The target is a bacterial MOSC domain-containing protein. Its site combines nonpolar patches on helices with loops rich in polar and charged residues.

Target sequence: MNTETAAFVSAFATRAECDAALPYILDAPKDDVAIETLCFRPGYGERSFPERIQLSVARGIEGERWGVAPWLKLADGSGDPRIQVSILPKRIMDLCWRDRVNTPHPGDTMVADIDVTEDNMPVGTRLQIGSAVIEVSDKFNTACIKWKERYGGKSLRWLNHRPYRPLRLRGILCRVVQDGEIRATDRIRKQA

Starting minibinder, 64 residues: LFDDEKYTPAERRALSRKLALKAAARAAAGGGDDDDDDDDDDFDISDFSPEDQARMQSDSDYYD

Co-folded model of the target and the binder:
Amino acid sequence: MNTETAAFVSAFATRAECDAALPYILDAPKDDVAIETLCFRPGYGERSFPERIQLSVARGIEGERWGVAPWLKLADGSGDPRIQVSILPKRIMDLCWRDRVNTPHPGDTMVADIDVTEDNMPVGTRLQIGSAVIEVSDKFNTACIKWKERYGGKSLRWLNHRPYRPLRLRGILCRVVQDGEIRATDRIRKQA
Amino acid sequence: LFDDEKYTPAERRALSRKLALKAAARAAAGGGDDDDDDDDDDFDISDFSPEDQARMQSDSDYYD
């Protein structure tokens, strides 16, 4: 990638662009959507995009970083199940991920064009995806310093703006409640 | 205004949507010409829980 190309696409999203996108973001589909991207993190800093992943209640995504090096742990040192699986709204990713040549994918398990707000998916909402079921946890997904480095500090601050917390702009974190397989061709569906 | 104790969860969700739409209208009306790009290094982490502040400052890999 040359410097001219990077400069052409390197402008980070501004606060005004983020705010202006809010009506569009909030208009996302509410249920039964395709998976845009299925992501697997085989090691530190790595991304792969497999056709399928295996989920278990006990181990989260089999072989994924949660099982090896979870960023949030229970008192006994084991991974906190509230963070086993994540979903990033596509409309947020498209707004913020401007330099796709020089910065990595955000690393979320799934990207999908779906409304993950508290209105649509209160804590405890269960989602059927392939043969697996996941449950929206009470762990708020904050954007971290890596987001600032890759996608800019203005969107980092915006994603974490406390008045917008119920909108869950950074996406949701879920626990596995039924073992199963998710394929990249599966759909995300709310359980009744 | 965003204190969970002050509002019920339903009221907080409704207020968040109202504030979001108001901010979007303001941005569309030209309030979005923006020196904001220069301010992001002074990000005020006090808006986050102590747990979230610790993670945001940690070397541990949130989404490495």
């Amino acid at each position: 990638m040359n410097t001219e190309t990077a400069a052409f696409v390197s402008a980070f999203a501004t606060r005004a662009e983020c705010d202006a996108a809010l009506p569009y973001i909030l208009d996302a589909p509410k249920d039964d959507v395709a998976i845009e991207t299925l992501c697997f993190r085989p090691g530190y800093g790595e991304r792969s995009f497999p056709e399928r992943i295996q989920l278990s209640v006990a181990r989260g995504i089999e072989g994924e970083r949660w099982g090896v090096a979870p960023w949030l742990k229970l008192a006994d040192g084991s991974g906190d199940p509230r963070i086993q699986v994540s979903i990033l709204p596509k409309r947020i990713m498209d707004l913020c991920w401007r330099d796709r040549v020089n910065t990595p994918h955000p690393g979320d398990t799934m990207v999908a064009d779906i409304d993950v707000t508290e209105d649509n998916m209160p804590v405890g909402t269960r989602l059927q995806i392939g043969s697996a079921v996941i449950e929206v946890s009470d762990k708020f997904n904050t954007a971290c310093i890596k987001w600032k480095e890759r996608y800019g500090g203005k969107s980092l601050r915006w994603l974490n703006h406390r008045p917008y917390r119920p909108l869950r702009l950074r996406g949701i974190l879920c626990r596995v409640v039924q073992d199963g397989e998710i394929r990249a061709t599966d759909r995300i569906r709310k359980q009744a | 205004l965003f204190d969970d104790e002050k509002y019920t969860p339903a009221e907080r969700r409704a207020l968040s949507r109202k504030l979001a739409l108001k901010a979007a209208a303001r941005a569309a009306a030209g309030g979005g010409d923006d020196d904001d790009d220069d301010d992001d290094d002074d990000f005020d982490i006090s808006d986050f829980s102590p747990e979230d502040q610790a993670r945001m400052q940690s070397d541990s890999d949130y989404y490495d």

Nothing here is measured; all structures and effects on binding are computed.

The binder's first helix lies across target L22, P23, P163, P166 and L167, with binder R13 and R17 forming salt bridges to target D119. An acidic loop leads to the second helix, which meets target W71, K139 and T142. Each design is compared with the parent sequence, the best one up to that point.

With A24G, F48Y and D61E, the predicted effect is neutral. Glycine in the first helix gives up alanine's packing on target P23. In the loop, Y48 trades packing on target N160 for a hydrogen bond to its backbone and rests on target T142, while binder position 61 stays peripheral. Gains and losses may cancel, and the parent sequence is kept.

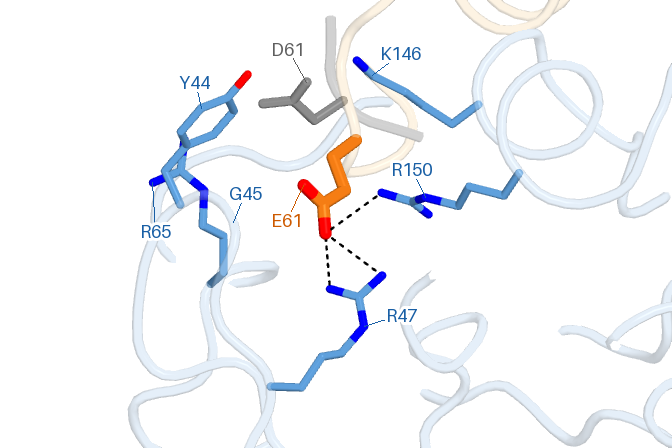
D61E near target Y44, R65 and K146, with the old side chain in gray, the new one in orange and target residues in blue. Only one of the repeated predictions is pictured each time, with dashes for its possible hydrogen bonds; the text follows the consensus of the predictions, so the two can differ.

Together, F2Y, A23R and Y63L are predicted to diminish binding greatly. In the parent sequence, F2 rests on target P163, A23 sits against target D19, and Y63 only grazes the site. The variant cannot be placed reliably, so its contacts are unknown. Arginine could pair with an aspartate, but may be too large for the space alanine occupies.

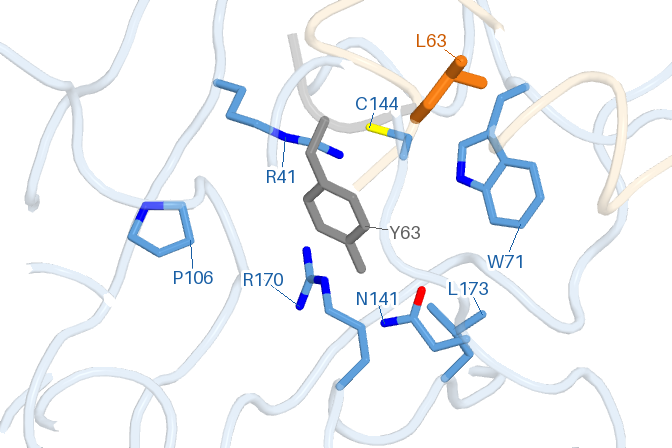
Y63L with target R41, C144 and R170.

For A20M and L21I, neighbors in the first helix, the predicted effect is strongly negative. The original alanine and leucine lie against target L22 and P23, respectively, and no dependable arrangement emerges for their replacements. Methionine may crowd a close fit, or β-branched isoleucine may suit the helix less well.

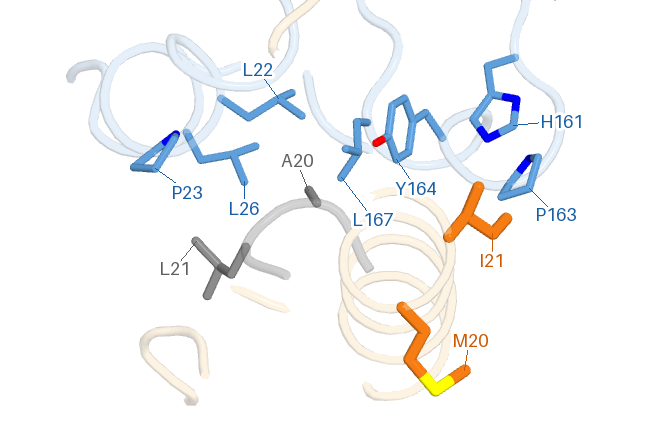
A20M and L21I laid onto the parent's pose, beside target L22, P23 and Y164.

The pair S16F and F43W is also predicted to diminish binding sharply. Binder S16 hydrogen-bonds to the backbone of target P163 and fits against P166 and L167, while binder F43 lies on target L156 and R157. The new binding mode is uncertain, but both substitutions add bulk to occupied spaces, and phenylalanine lacks serine's hydroxyl.

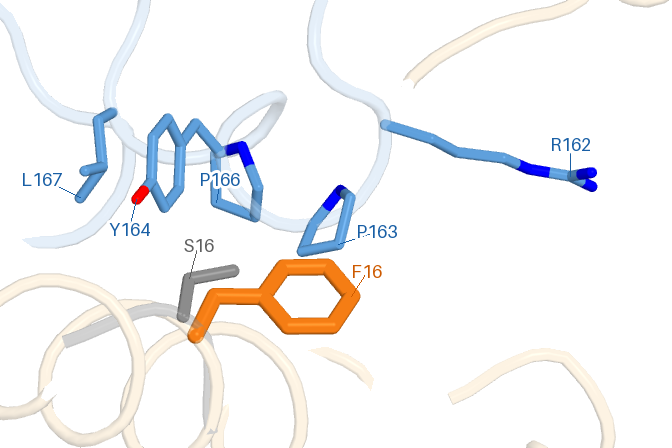
S16F among target P163, P166 and L167.

Combining S16N, F48S and D64N has a large negative predicted effect. With no trustworthy structure, only the old contacts offer clues. Asparagine may fit poorly where serine meets target P163, F48S removes the ring that covers target N160, and D64N removes a charge near target R47 and R150.

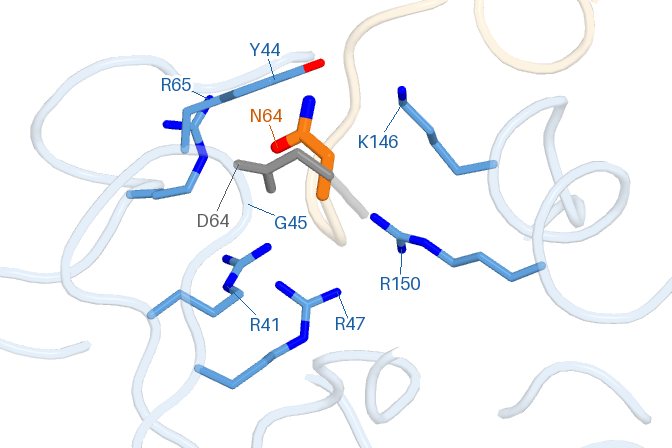
D64N near target R41, R47 and R150.

The loop substitutions D40N and F48L leave predicted binding about the same. Binder position 40 loses its glancing contact with target K148 and K154, and L48 merely brushes target T142 instead of packing on N160. Neither the charge nor the ring appears essential.

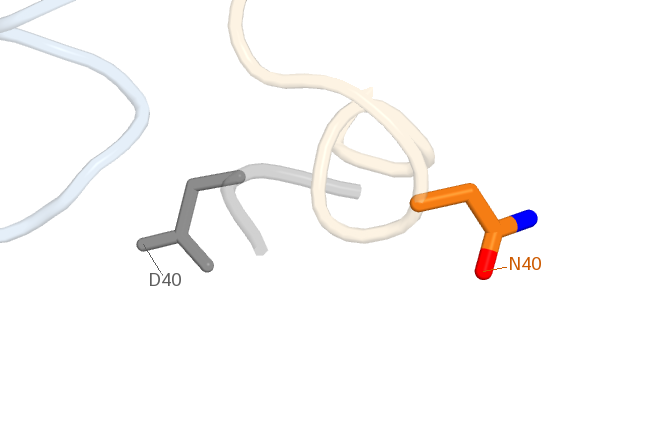
D40N, with the old binder laid onto the new pose and no target residue near enough to draw.

For G32Y with F48M, the predicted effect is again neutral. Where glycine has no lasting contact, binder Y32 lies on target R15, A16 and D19 and hydrogen-bonds to D19. Binder M48 loses the packing on target N160. The added contacts bring no net benefit, and the starting sequence remains the parent.

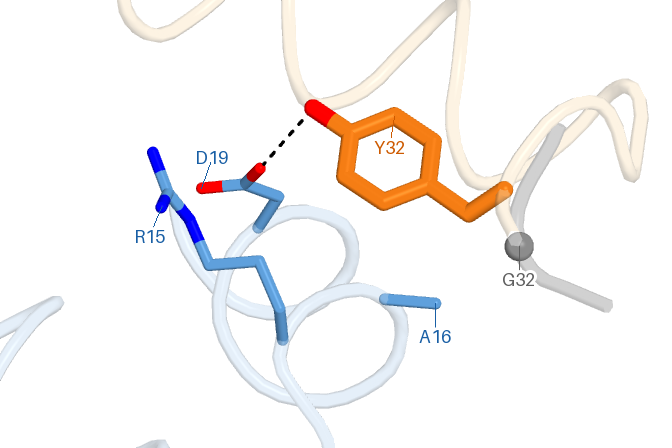
G32Y beside target R15, A16 and D19.

A design carrying F2Y, D35E and F43Y shows little change in predicted binding. The binder's ring at position 2 moves from target P163 to R162, E35 makes no persistent contact, and Y43 keeps target R157 but leaves L156. Tolerance of F2Y here suggests that A23R or Y63L accounts for the earlier loss.

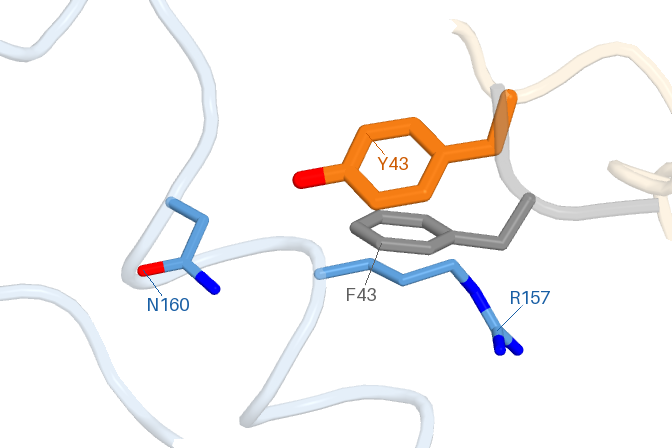
F43Y near target R157 and N160, with the old binder laid onto the new pose.

R12Y and M56F are predicted to boost binding. In the first helix, Y12 retains arginine's contact with target P166, adds P163 and hydrogen-bonds to the backbone of R162. In the second, F56 packs against target T142 and L156, where methionine only skims the surface. Binder R55 also gains a backbone hydrogen bond with target I145, although binder S16 loses its bond to target P163. Aromatic rings pack well on prolines and other nonpolar groups, which may explain the gain, but their separate shares are unknown. Both substitutions enter the parent sequence.

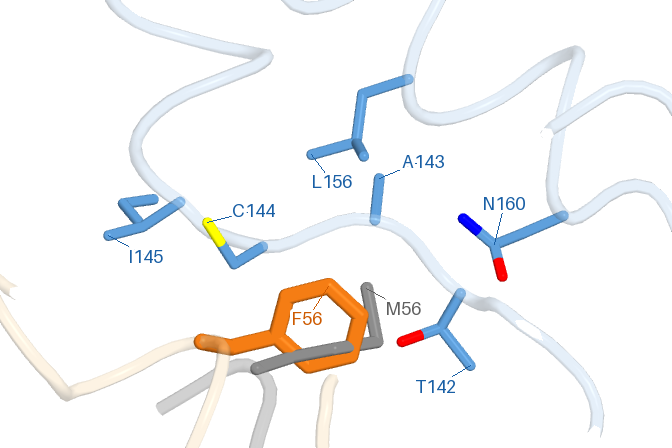
M56F among target T142, I145, L156 and N160.

On this new parent, the predicted effect of D40N, E51A and Y62F is negative. Binder N40 loses a marginal contact with target R157, A51 gives up glutamate's packing on target L72, and the ring at 62 moves from target A69 to W71. Binder R55 also loses its backbone bond with target I145, and F56 leaves target L156, suggesting a less well seated second helix.

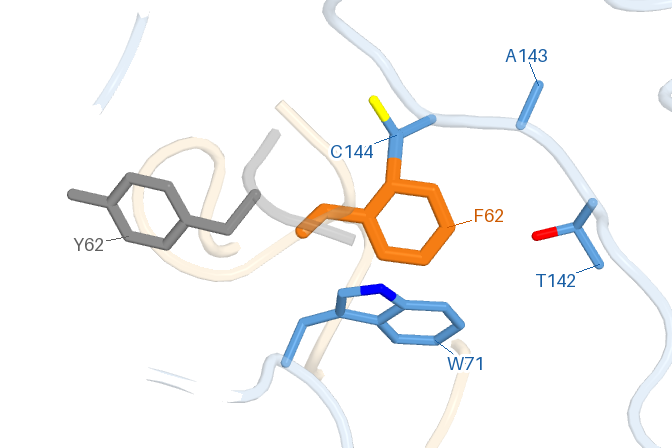
Y62F near target W71 and T142, with the old binder laid onto the new pose.

Introducing L21D, D47N and R55G is predicted to diminish binding severely. In the parent sequence, R55 lies along target W71, A143 and C144 and hydrogen-bonds to N141 and T142; glycine retains only faint contact. Binder D21 abandons target P23, a poor partner for a charged group, while N47 stays peripheral and the binder shifts. Weakened contacts on both helices probably explain the loss.

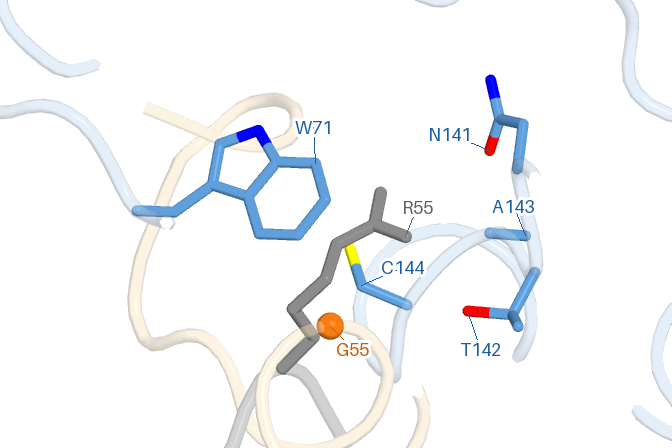
R55G with target W71, N141, T142 and A143.

With L21P, R55L and Y62N, the predicted effect is strongly negative, and no reliable complex emerges. Proline probably distorts the first helix where it meets target P23. Leucine cannot reproduce arginine's side-chain hydrogen bonds to target N141 and T142, and asparagine removes the ring resting on target A69. Any of these could contribute.

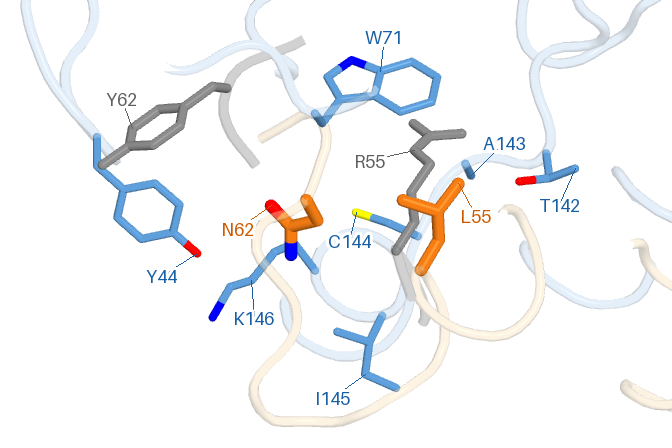
R55L and Y62N near target W71, T142 and I145.

The substitutions F48Y, R55Q and D59Q have a positive predicted effect. Binder Q55 preserves packing on target W71 and hydrogen-bonds to K139, T142 and the backbone of F140. Whereas binder D59 scarcely reaches target K146, Q59 lies on target W71 and hydrogen-bonds to N141 and T142. Binder Y48 keeps target N160 but leaves T142. The binder shifts, bringing its F56 onto target I145 and breaking the salt bridge from its D52 to target K139. Glutamine both donates and accepts hydrogen bonds, which plausibly suits this target loop, though no substitution is tested alone. All three join the parent sequence.

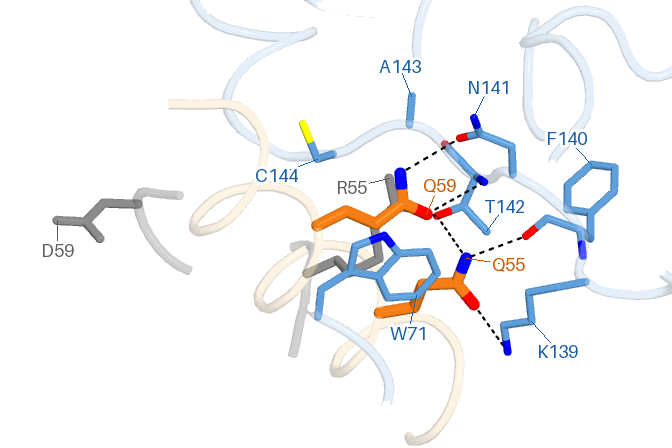
R55Q and D59Q with target W71, K139, N141 and T142.

Adding L19F, D41R and E51A leaves predicted binding essentially unchanged. Binder F19 covers target P163 as leucine does, and A51 loses only a slight contact with target K139. Binder position 41 moves from target K154 to R157, where repulsion between like charges may offset the packing and a new backbone hydrogen bond from binder D39. The parent sequence stands.

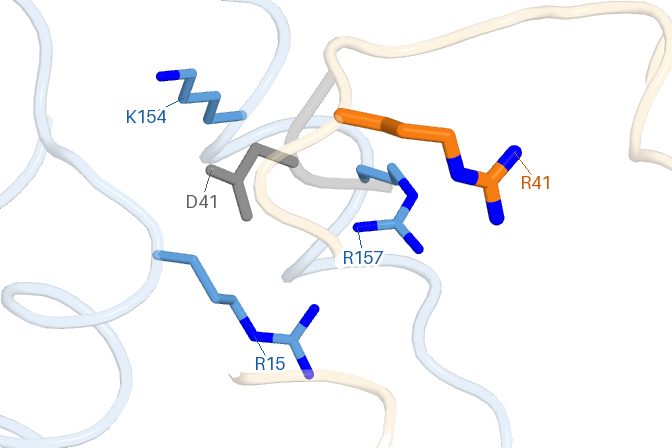
D41R near target R15, K154 and R157.

With only L19F and D41R, the predicted effect is likewise neutral. The new side chains again meet target P163 and R157. The backbone of binder D38 and D39 bonds to target R157, while binder L21 loses target P23. The matching outcomes suggest that glutamate at binder position 51 matters little in this background.

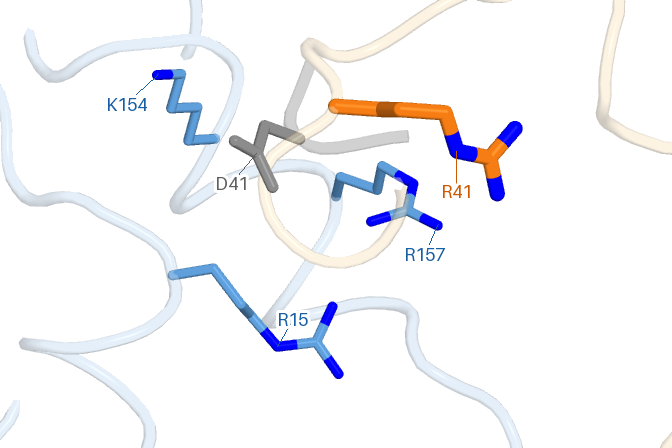
D41R with target R15, K154 and R157 alongside.

The best design therefore carries R12Y, F48Y, R55Q, M56F and D59Q. It is predicted to bind far better than the starting sequence, and its interface is modelled with confidence.

Final sequence: LFDDEKYTPAEYRALSRKLALKAAARAAAGGGDDDDDDDDDDFDISDYSPEDQAQFQSQSDYYD

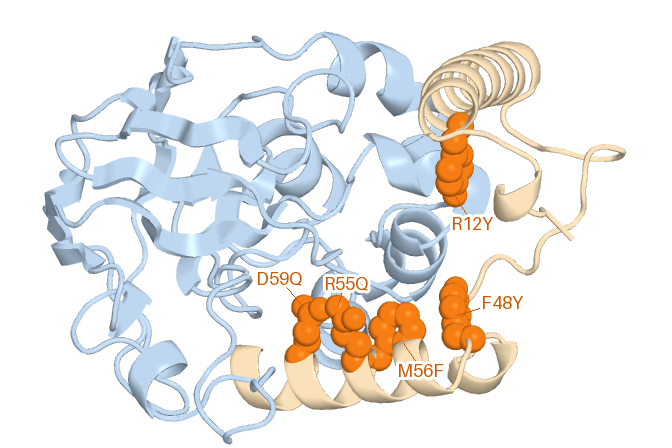
The whole final complex, with the target in pale blue, the binder in pale orange and side chains that differ from the start as orange spheres.

The predictions favor a binder that holds this target with both helices. On the first, they favor an aromatic Y12 against target P163 and P166, with R13 and R17 retained near target D119, small residues at 16, 20 and 23, and leucine at 21. On the second, they favor glutamines at 55 and 59, which lie on target W71 and hydrogen-bond to the loop from K139 to T142, and phenylalanine at 56 against target I145. In the final model, binder Y62 also nestles among target R65, W66 and W71. The binder's connecting loop is more permissive, with position 48 accepting several aromatic or hydrophobic side chains. Since the substitutions come in groups, the cautions are inferences: the predictions disfavor added bulk at the first helix's small residues, charge or proline at 21, and a residue at 55 that cannot form side-chain hydrogen bonds.